Antibody Fv substitutions against a cupin barrel protein

The binder covers a stretch of β-strands and neighboring loops on a cupin 2 conserved barrel domain-containing protein from an Actinomycetes bacterium. This surface mixes small polar side chains with a few hydrophobic ones and several glutamates.

Target sequence: MSISHVKPENIELIREDSNNLSFRQLANFNSHGADVSLTWVEINGAHRSLVTNKSTRVYYLLEGSFVFNIFPEDEILASAGDIVVIPRSQEYSFLGSGKYLVINGPAFQEGDDIYQP

Starting Fv: VH: DVQLQESGPSLVKPSQTLSLTCSVTGDSSRFLFASWIRKFPGNRLEYMGYVEQDNINNYNPSLKSRISITRDTSKNQYYLDLNSVTTEDTATYYCANAIHTYWGQGTLVTVSA VL: DIVLTQSPATLSVTPGNSVSLSCRASQSVDDTLHWYQQKSHESPRLLIKYARKRASGIPSRFRGRGRGTRFRLSINSVETEDFGMYFCQQLYSLPSTFGGGTKLEIK

Co-folded model of the target and the binder:
């Protein structure tokens, strides 16, 4: 992997209606290897409940306010400028209207998000 | 604990603007989104929209041309303005937090000539 | 908009018996569905959040279940204070929407 300069405006915006969001994969497994990924997201609604066993997730909130539902009993009210760190094997969901970065370590790969049936 | 209280007129004439205030007291008001919900005669509930900390808002599209929800962080108050009301806007109006754990007592607003 | 259809519209029950209330969504809302009770002249009271989590202070006779499009609220051994209106709400897709309600009344 070499040094790169990523300009987000050059990265495809992809719609994911099942989670009420659109995203740009700014650095991913294919472009920057297995150590870390960085995804820019705009959401308007709820993200489905999920768990991941492979990575710690860091949500850096850029704009808006969010409610994270941390199963079984916790809730986190967070706003722009806040950071929410979700460890492996934690089931959670969240809802809001705004923008965030999500950082995975190790990098996100398709299939890493496990949705409840 | 958080407490929410609606205030404003109970009677508004058709074509006027309905203006309500939600006053918030207690913990956690810094990060709350304020929602407005109304209950029509006949028990139908309608979500109107919300405003969050930076006056970013999200409105029900059915109301988008007539509704404004704003906040004043220095007063811990949230405001609802609904323009060009008709008798069909007669309802009990509630403010609530975004996760709807806390609701105000509600205020009945009648739109009548 | 996601339409929530509650059934039955009215449910008459003798105290001590158990009931189940239905909420059906026109499309998946995952588990982002809440249940409220509203008695006459009161504000709605959150009973169940995220389909199956009882809100603080809610008696264990209230149980929610479901995911996706089909949801149920069960009340075991109905008590006299349980009579009133029950609403479901989805917070999955904006705008948020409510069901038409089920009236629980004494038989």
């Amino acid at each position: 992997m070499s040094i790169s300069h990523v300009k987000p405006e050059n990265i495809e915006l992809i719609r994911e209606d099942s989670n009420n969001l659109s995203f740009r994969q700014l650095a991913n497994f294919n472009s920057h290897g297995a150590d870390v990924s960085l995804t820019w997201v705009e959401i308007n609604g709820a993200h489905r409940s999920l768990v991941t066993n492979k990575s710690t997730r860091v949500y850096y909130l850029l704009e808006g306010s969010f409610v994270f539902n941390i199963f079984p009993e916790d809730e986190i009210l967070a706003s722009a400028g806040d950071i929410v760190v979700i460890p492996r094997s934690q089931e959670y969901s969240f809802l809001g209207s705004g923008k965030y970065l999500v950082i995975n370590g190790p990098a996100f790969q398709e299939g890493d998000d496990i949705y409840q049936p | 604990d958080v407490q929410l209280q609606e205030s404003g007129p109970s009677l508004v004439k058709p074509s006027q603007t309905l203006s309500l205030t939600c006053s918030v007291t207690g913990d956690s008001s810094r990060f709350l989104f304020a929602s407005w919900i109304r209950k029509f005669p006949g028990n139908r509930l309608e979500y109107m929209g919300y405003v969050e900390q930076d006056n970013i808002n999200n409105y029900n599209p059915s109301l988008k041309s007539r509704i404004s929800i704003t906040r004043d962080t220095s007063k811990n108050q949230y405001y609802l303005d609904l323009n060009s009301v008709t008798t069909e806007d007669t309802a009990t109006y509630y403010c609530a937090n975004a996760i709807h754990t806390y609701w105000g007592q509600g205020t009945l607003v009648t739109v009548s000539a | 908009d996601i339409v929530l259809t509650q059934s039955p519209a009215t449910l008459s029950v003798t105290p001590g018996n158990s009931v189940s209330l239905s909420c059906r969504a026109s499309q998946s809302v995952d588990d982002t569905l809440h249940w409220y009770q509203q008695k006459s002249h009161e504000s709605p009271r959150l009973l169940i959040k995220y389909a199956r989590k009882r809100a603080s202070g809610i008696p264990s006779r209230f149980r929610g279940r479901g995911r996706g499009t089909r949801f149920r609220l069960s009340i075991n051994s109905v008590e006299t204070e349980d009579f009133g209106m029950y609403f479901c709400q989805q917070l999955y897709s904006l705008p948020s929407t409510f069901g038409g309600g089920t009236k629980l009344e004494i038989k």

All structures and outcomes here come from a model, and nothing is measured in an assay. Binder residues carry H: or L: for the heavy or light chain, and target residues have no prefix. Numbering is sequential along each chain rather than by an antibody scheme. Each design is compared with the parent, the best design up to that point.

At the start, the heavy chain lies over E63 through V67 and reaches L77. The light chain meets N20, the stretch from N44 to S49, and the region from N69 to E75.

L:D30A/L:T32V, both in CDR-L1, is predicted to weaken binding greatly. In the parent, L:D30 rests against R48 and hydrogen bonds to the S49 backbone, while L:T32 only grazes A46 and L95. Alanine cannot make that hydrogen bond, but the model cannot place this design reliably, so neither substitution can be singled out. The parent is kept.

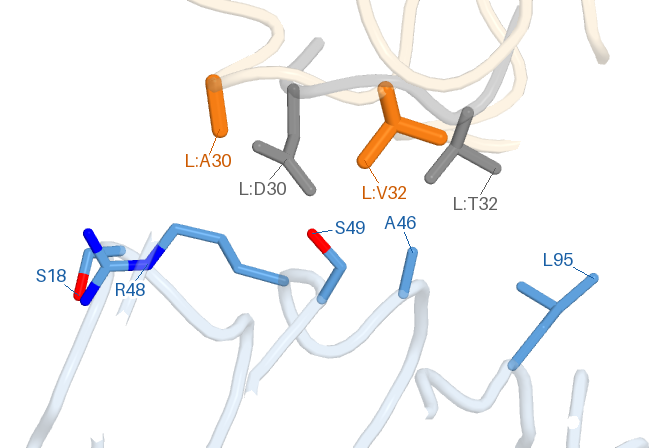
L:D30A/L:T32V near A46, R48, S49 and L95, with old side chains in gray, new ones in orange and target residues in blue. In every panel, a dashed line is a polar contact in that particular model; the text follows the consensus of the predictions, so the two can differ.

With L:Y92F in CDR-L3, predicted affinity rises sharply. Removing the hydroxyl costs a hydrogen bond to the S18 backbone, but the residue's main chain keeps its bonds to N20 and A46, and the ring now lies against A46 and R48. Nonpolar contact with the alanine and the arginine's aliphatic stem seems to be worth more here than the lost bond. This design becomes the parent.

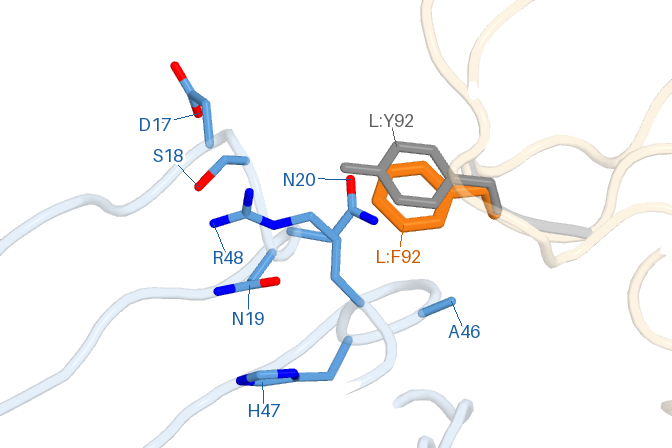
L:Y92F with S18, N20, A46 and R48.

L:K53R in CDR-L2 leaves predicted affinity about the same. Arginine retains the lysine's hydrogen bonds to N69 and the P72 backbone and adds contact with P72 and E73. One long cationic side chain apparently serves as well as the other, and the lysine stays.

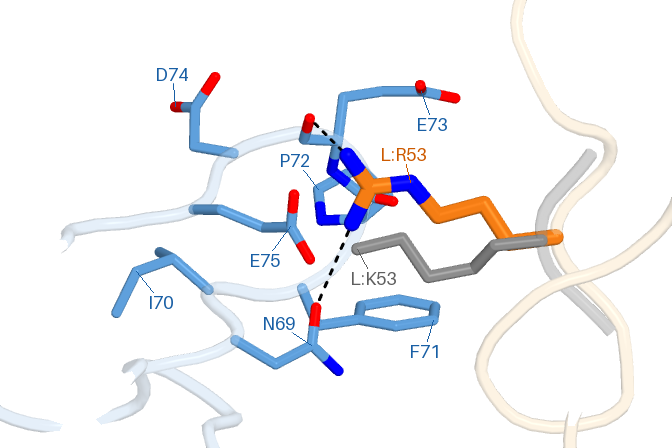
L:K53R beside N69, P72 and E73.

L:D30Q is expected to reduce affinity. Glutamine touches S18 and R48 but loses the hydrogen bond to the S49 backbone. The binder also shifts on the target, and H:L32 leaves L77 and A78. The shorter, negatively charged aspartate probably suits this arginine-bearing loop better, and it is retained.

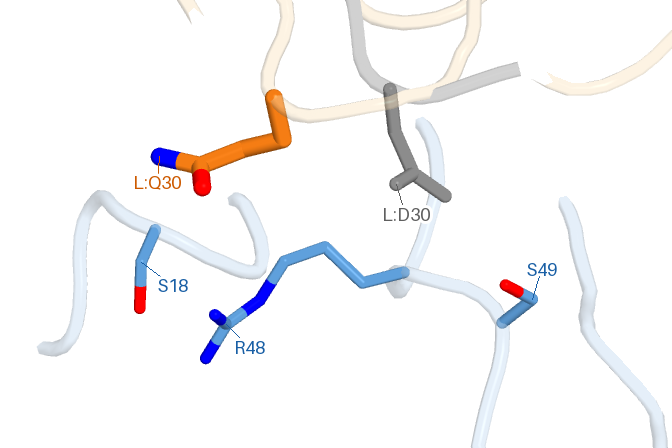
L:D30Q with S18, R48 and S49.

H:I56R/L:D31H is computed to be favorable. In CDR-H2, arginine lies against E63 as the isoleucine did, now bringing a complementary charge. In CDR-L1, histidine keeps the aspartate's hydrogen bond to S49 and adds bonds to N69 and S93, its ring apparently bridging these polar side chains. Elsewhere, H:N58 gains a bond to S97 and H:Q53 loses one to S79. Either substitution could account for the gain, and both enter the new parent.

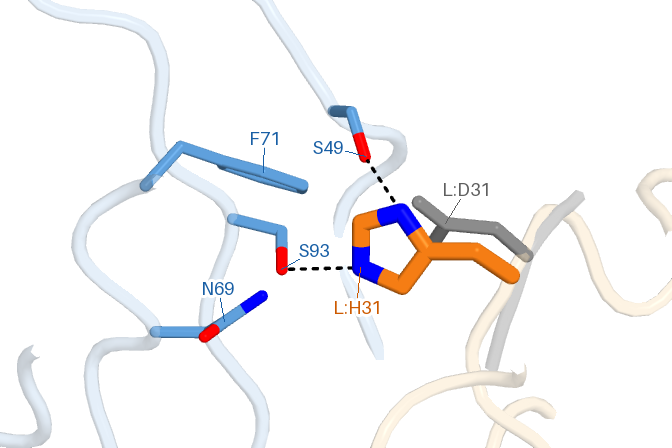
L:D31H among S49, N69, F71 and S93.

H:R30V/L:Y50R is much less likely to bind, by the model. Valine in CDR-H1 gives up a salt bridge with D82 and only brushes L77. Arginine in CDR-L2 keeps the tyrosine's contact with N69, adds a hydrogen bond to it and pairs with E75, while H:F33 loses contact with F66 and V67. The new polar interactions do not rescue the pair, and the parent stands.

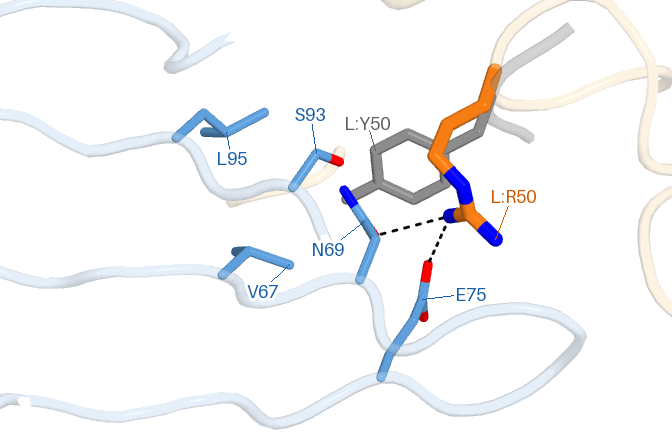
L:Y50R near V67, N69 and E75.

H:E52L in CDR-H2 makes no clear difference to predicted binding. Leucine covers G64 and S65 as glutamate does, without the hydrogen bonds to S65. Nearby, H:F33 trades F66 and V67 for L95, and H:Y50 replaces H:N58 as the partner of S97. The S65 bonds look dispensable, or else these rearrangements compensate for them. The glutamate is kept.

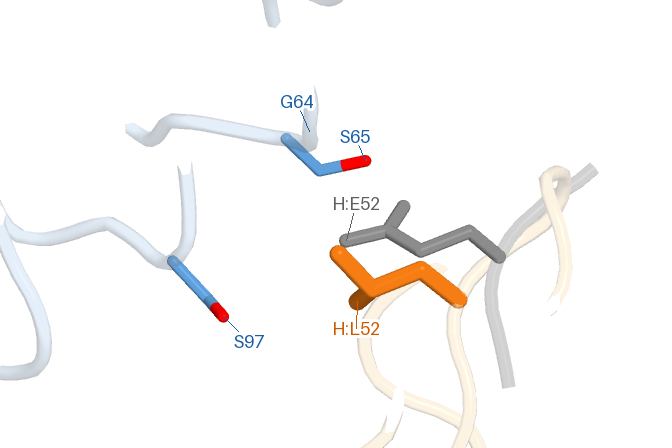
H:E52L with G64, S65 and S97.

For H:F33S/L:L91Y, predicted affinity falls steeply. The H:F33 ring in CDR-H1 spans S65, F66 and V67, whereas serine makes no lasting contact. Tyrosine in CDR-L3 is as marginal to A46 and L95 as the leucine it replaces. Losing the ring is the more visible change, though a bulkier residue at L:91 could also disturb its own loop. Neither is carried forward.

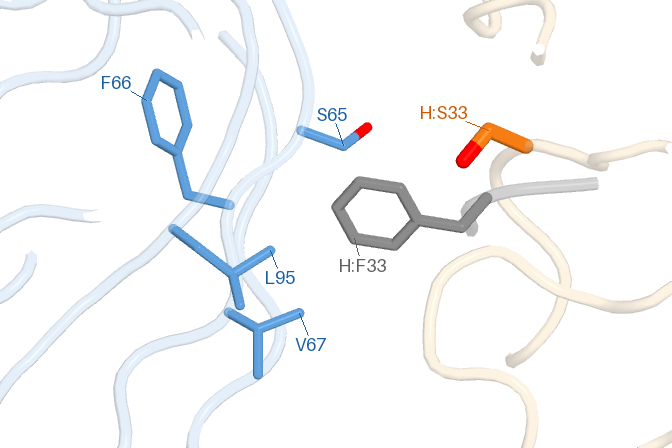
H:F33S with S65, F66, V67 and L95.

H:F33P/L:Y50L is computed to be strongly unfavorable. Proline reaches only S65, and although leucine still touches N69, L:K53 loses its hydrogen bond there. H:L32 also leaves L77, and H:D54 comes close to the like-charged E63. Two aromatic rings go at once, so the cost cannot be divided between them. The parent is unchanged.

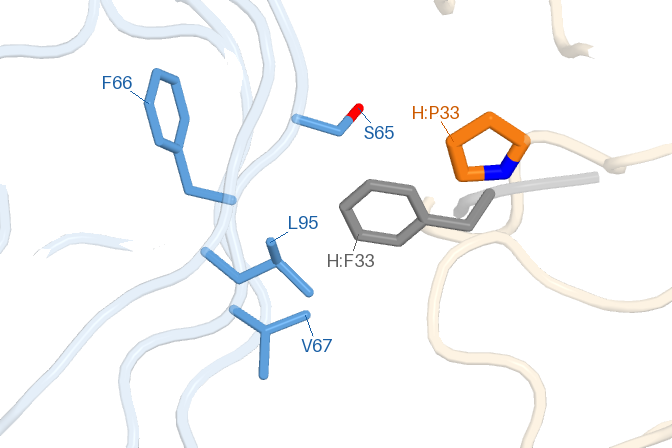
H:F33P with S65, F66, V67 and L95.

The model predicts that H:F33L/H:Y50R weakens binding. Leucine hardly reaches S65, and arginine in CDR-H2 has no stable partner where tyrosine had a faint contact with S97. H:E52 also loses its contact with G64 and its bonds to S65. Hydrophobicity alone may not replace the broad ring at H:33, though the arginine could share the blame. The design is set aside.

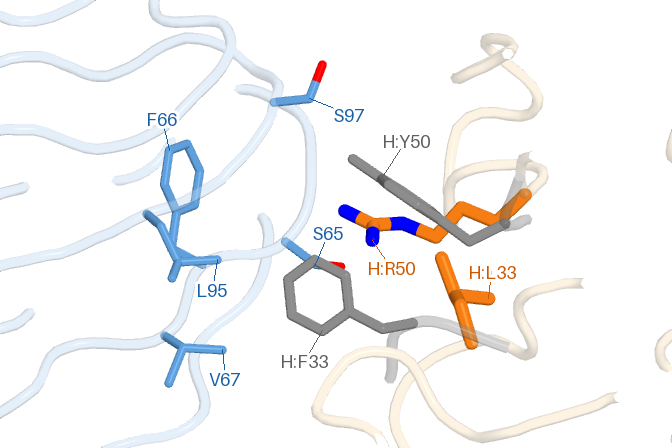
H:F33L/H:Y50R near S65, F66, V67, L95 and S97.

L:K53V is computed to be roughly neutral. The lysine's hydrogen bonds to N69 and to the backbone of P72 and D74 disappear, and valine merely skims P72 and E73. Together with the arginine result, this suggests that L:53 contributes little, perhaps because water can satisfy the same groups. The parent keeps its lysine.

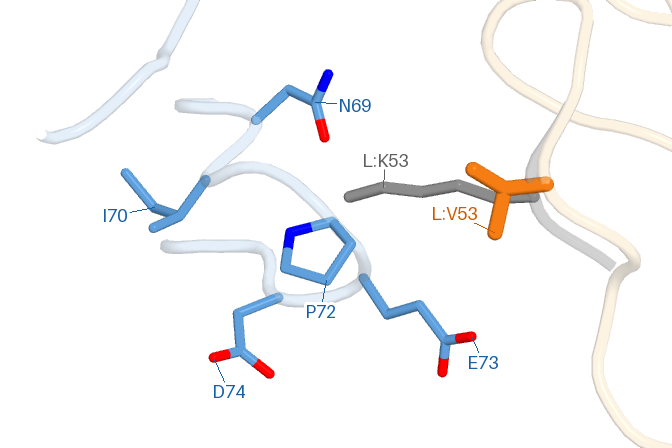
L:K53V beside N69, P72, E73 and D74.

H:I99T/L:D30L is expected to reduce affinity severely. The pair puts a smaller, polar residue where H:I99 in CDR-H3 meets V67, and a nonpolar one where L:D30 meets R48 and the S49 backbone. No reliable binding arrangement emerges, so there are no new contacts to read. The result fits the earlier losses at L:30 without isolating either change, and both are dropped.

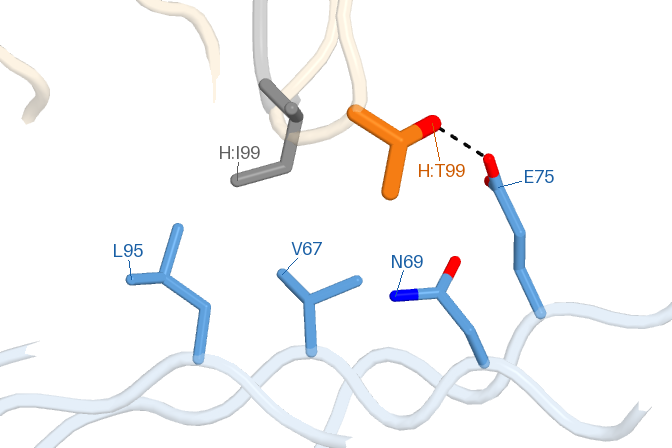
H:I99T near V67, N69, E75 and L95.

With H:F33S/L:F92L, the Fv is far less likely to bind, by the model. The substitutions remove the heavy-chain ring over S65 through V67 and the light-chain ring against A46 and R48. The complex is too uncertain to show what serine and leucine do instead. Losing aromatic contact in both chains is a plausible cause, and the parent remains.

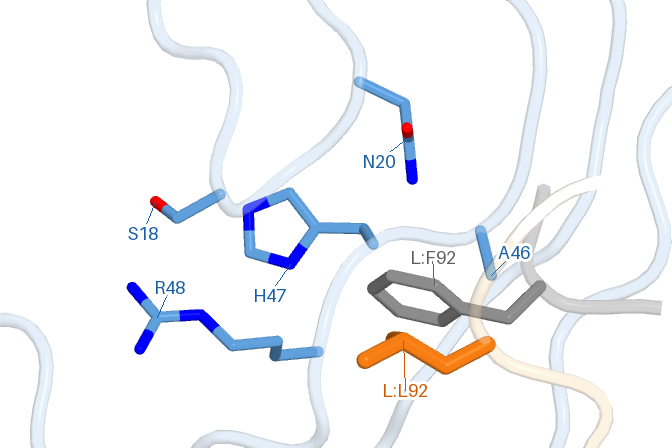
L:F92L with N20, A46 and R48.

L:Y50R on its own is predicted to weaken binding greatly, so it can cause a large loss without H:R30V. Arginine again hydrogen bonds to N69 and forms a salt bridge with E75, while H:F33 loses F66 and V67 and H:E52 loses G64. The contacts do not fully explain the drop, since H:E52L loses the same H:F33 contacts at no clear cost. Possibly another cation beside L:K49 and L:K53 is a poor substitute for a flat ring. Tyrosine stays.

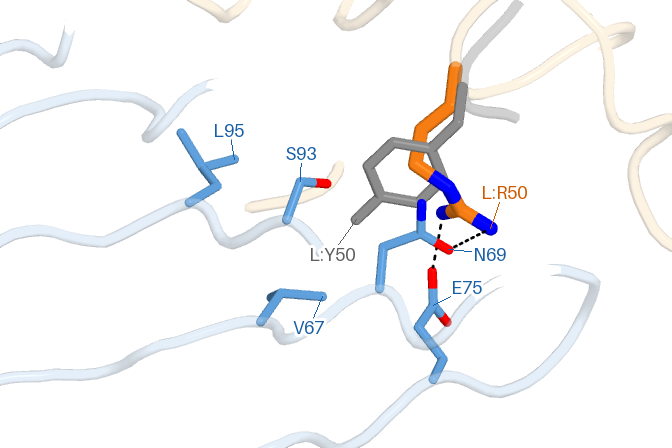
L:Y50R with V67, N69, E75, S93 and L95.

Predicted affinity falls far below the parent's with H:R56K/L:F92S. Lysine stays against E63 and forms a salt bridge with it. Serine preserves the main-chain bonds to N20 and A46 but loses the ring's contact with A46 and R48, and L:L94 leaves G45. Given the gain from L:Y92F, the missing ring is the likelier cause, although the lysine is not tested separately. Neither is adopted.

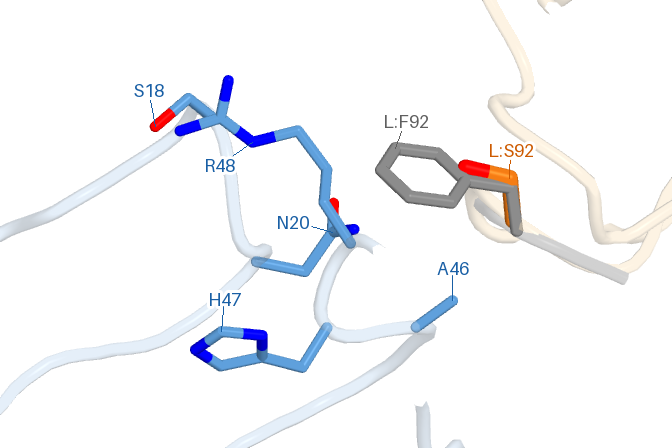
L:F92S with N20, A46 and R48.

L:K53R, now in the parent that carries H:R56 and L:H31, again has no clear effect on predicted affinity. Arginine keeps the bonds to N69 and the P72 backbone, loses the one to D74 and touches E73. The position appears tolerant in both backgrounds, and the parent is retained.

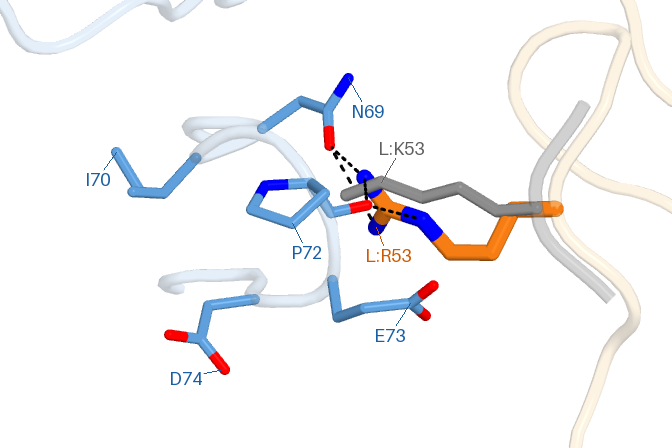
L:K53R beside N69, P72, E73 and D74.

L:L91P is computed to be highly unfavorable. Leucine has only slight contact with A46 and L95, and proline with L95 alone, yet the binder shifts: L:D30 loses contact with R48 and L:H31 no longer rests against S49. L:L91 may therefore support the shape of CDR-L3, next to the main-chain bonds made by L:F92, in a way that proline cannot. Leucine is kept.

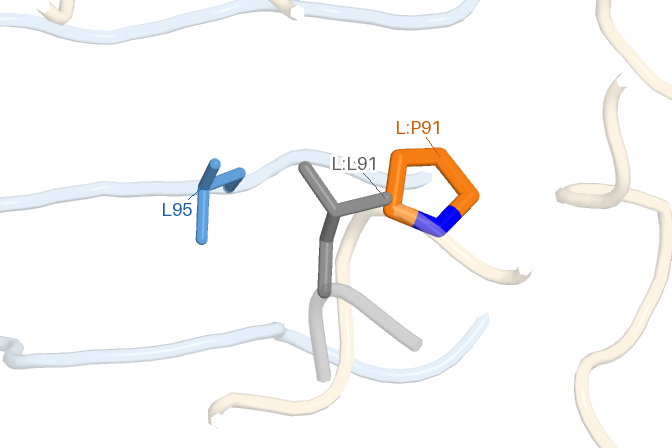
L:L91P next to L95.

H:L32G/L:T32F is expected to enhance affinity. Glycine in CDR-H1 gives up the leucine's contacts with S65 and L77. In CDR-L1, where threonine only grazed A46 and L95, phenylalanine lies against A46, S93, F94 and L95. Elsewhere, H:F33 loses F66 and V67, while H:Y50 and H:R56 take over hydrogen bonding to S97 from H:N58. Filling the space over a largely hydrophobic patch is the likely benefit, but the two substitutions are not separated. This design becomes the parent.

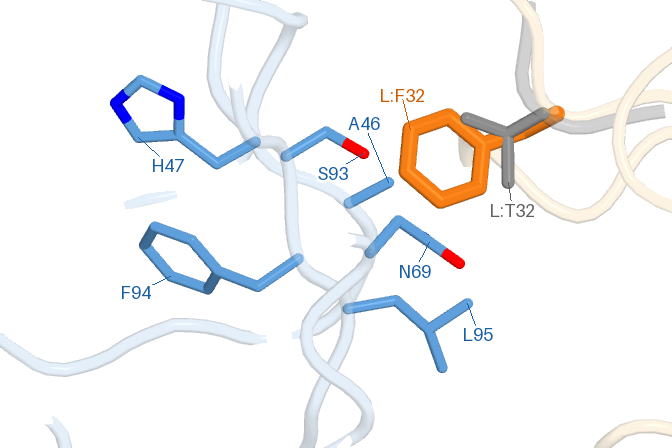
L:T32F with A46, S93, F94 and L95.

The best design overall carries H:L32G, H:I56R, L:D31H, L:T32F and L:Y92F. It is predicted to bind much more strongly than the starting Fv, and the model is confident of its interface.

Final Fv: VH: DVQLQESGPSLVKPSQTLSLTCSVTGDSSRFGFASWIRKFPGNRLEYMGYVEQDNRNNYNPSLKSRISITRDTSKNQYYLDLNSVTTEDTATYYCANAIHTYWGQGTLVTVSA VL: DIVLTQSPATLSVTPGNSVSLSCRASQSVDHFLHWYQQKSHESPRLLIKYARKRASGIPSRFRGRGRGTRFRLSINSVETEDFGMYFCQQLFSLPSTFGGGTKLEIK

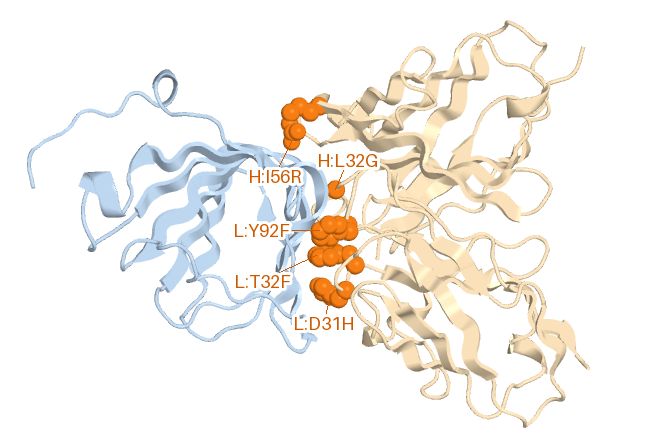
The whole final complex, with the target in pale blue, the binder in pale orange and side chains that differ from the start as orange spheres.

The predictions favor aromatic side chains around A46. Phenylalanine at L:92, against A46 and R48, has the clearest support, while its main chain bonds to N20 and A46. Phenylalanine at L:32 extends the contact to F94 and L95, though its benefit is seen only alongside H:L32G. Tyrosine is favored at L:50, over N69. Every design that replaces H:F33, which lies against S65, is predicted to bind more weakly, but each also carries a second substitution. H:I99 supplies hydrophobic contact with V67 and is never changed alone.

Among polar contacts, the predictions favor a short acid at L:30 for R48 and S49. Histidine at L:31, bonded to S93 and against N69 and F71, and arginine at H:56, paired with E63 in the final complex, are supported jointly. L:53 tolerates arginine or valine, and H:52 tolerates leucine, so their hydrogen bonds seem to count for little.

The changes to avoid, by the model, are arginine at L:50 despite its salt bridge with E75, proline at L:91 despite how little that position touches the target, loss of the aspartate at L:30, and probably smaller, nonaromatic side chains at H:33 and L:92.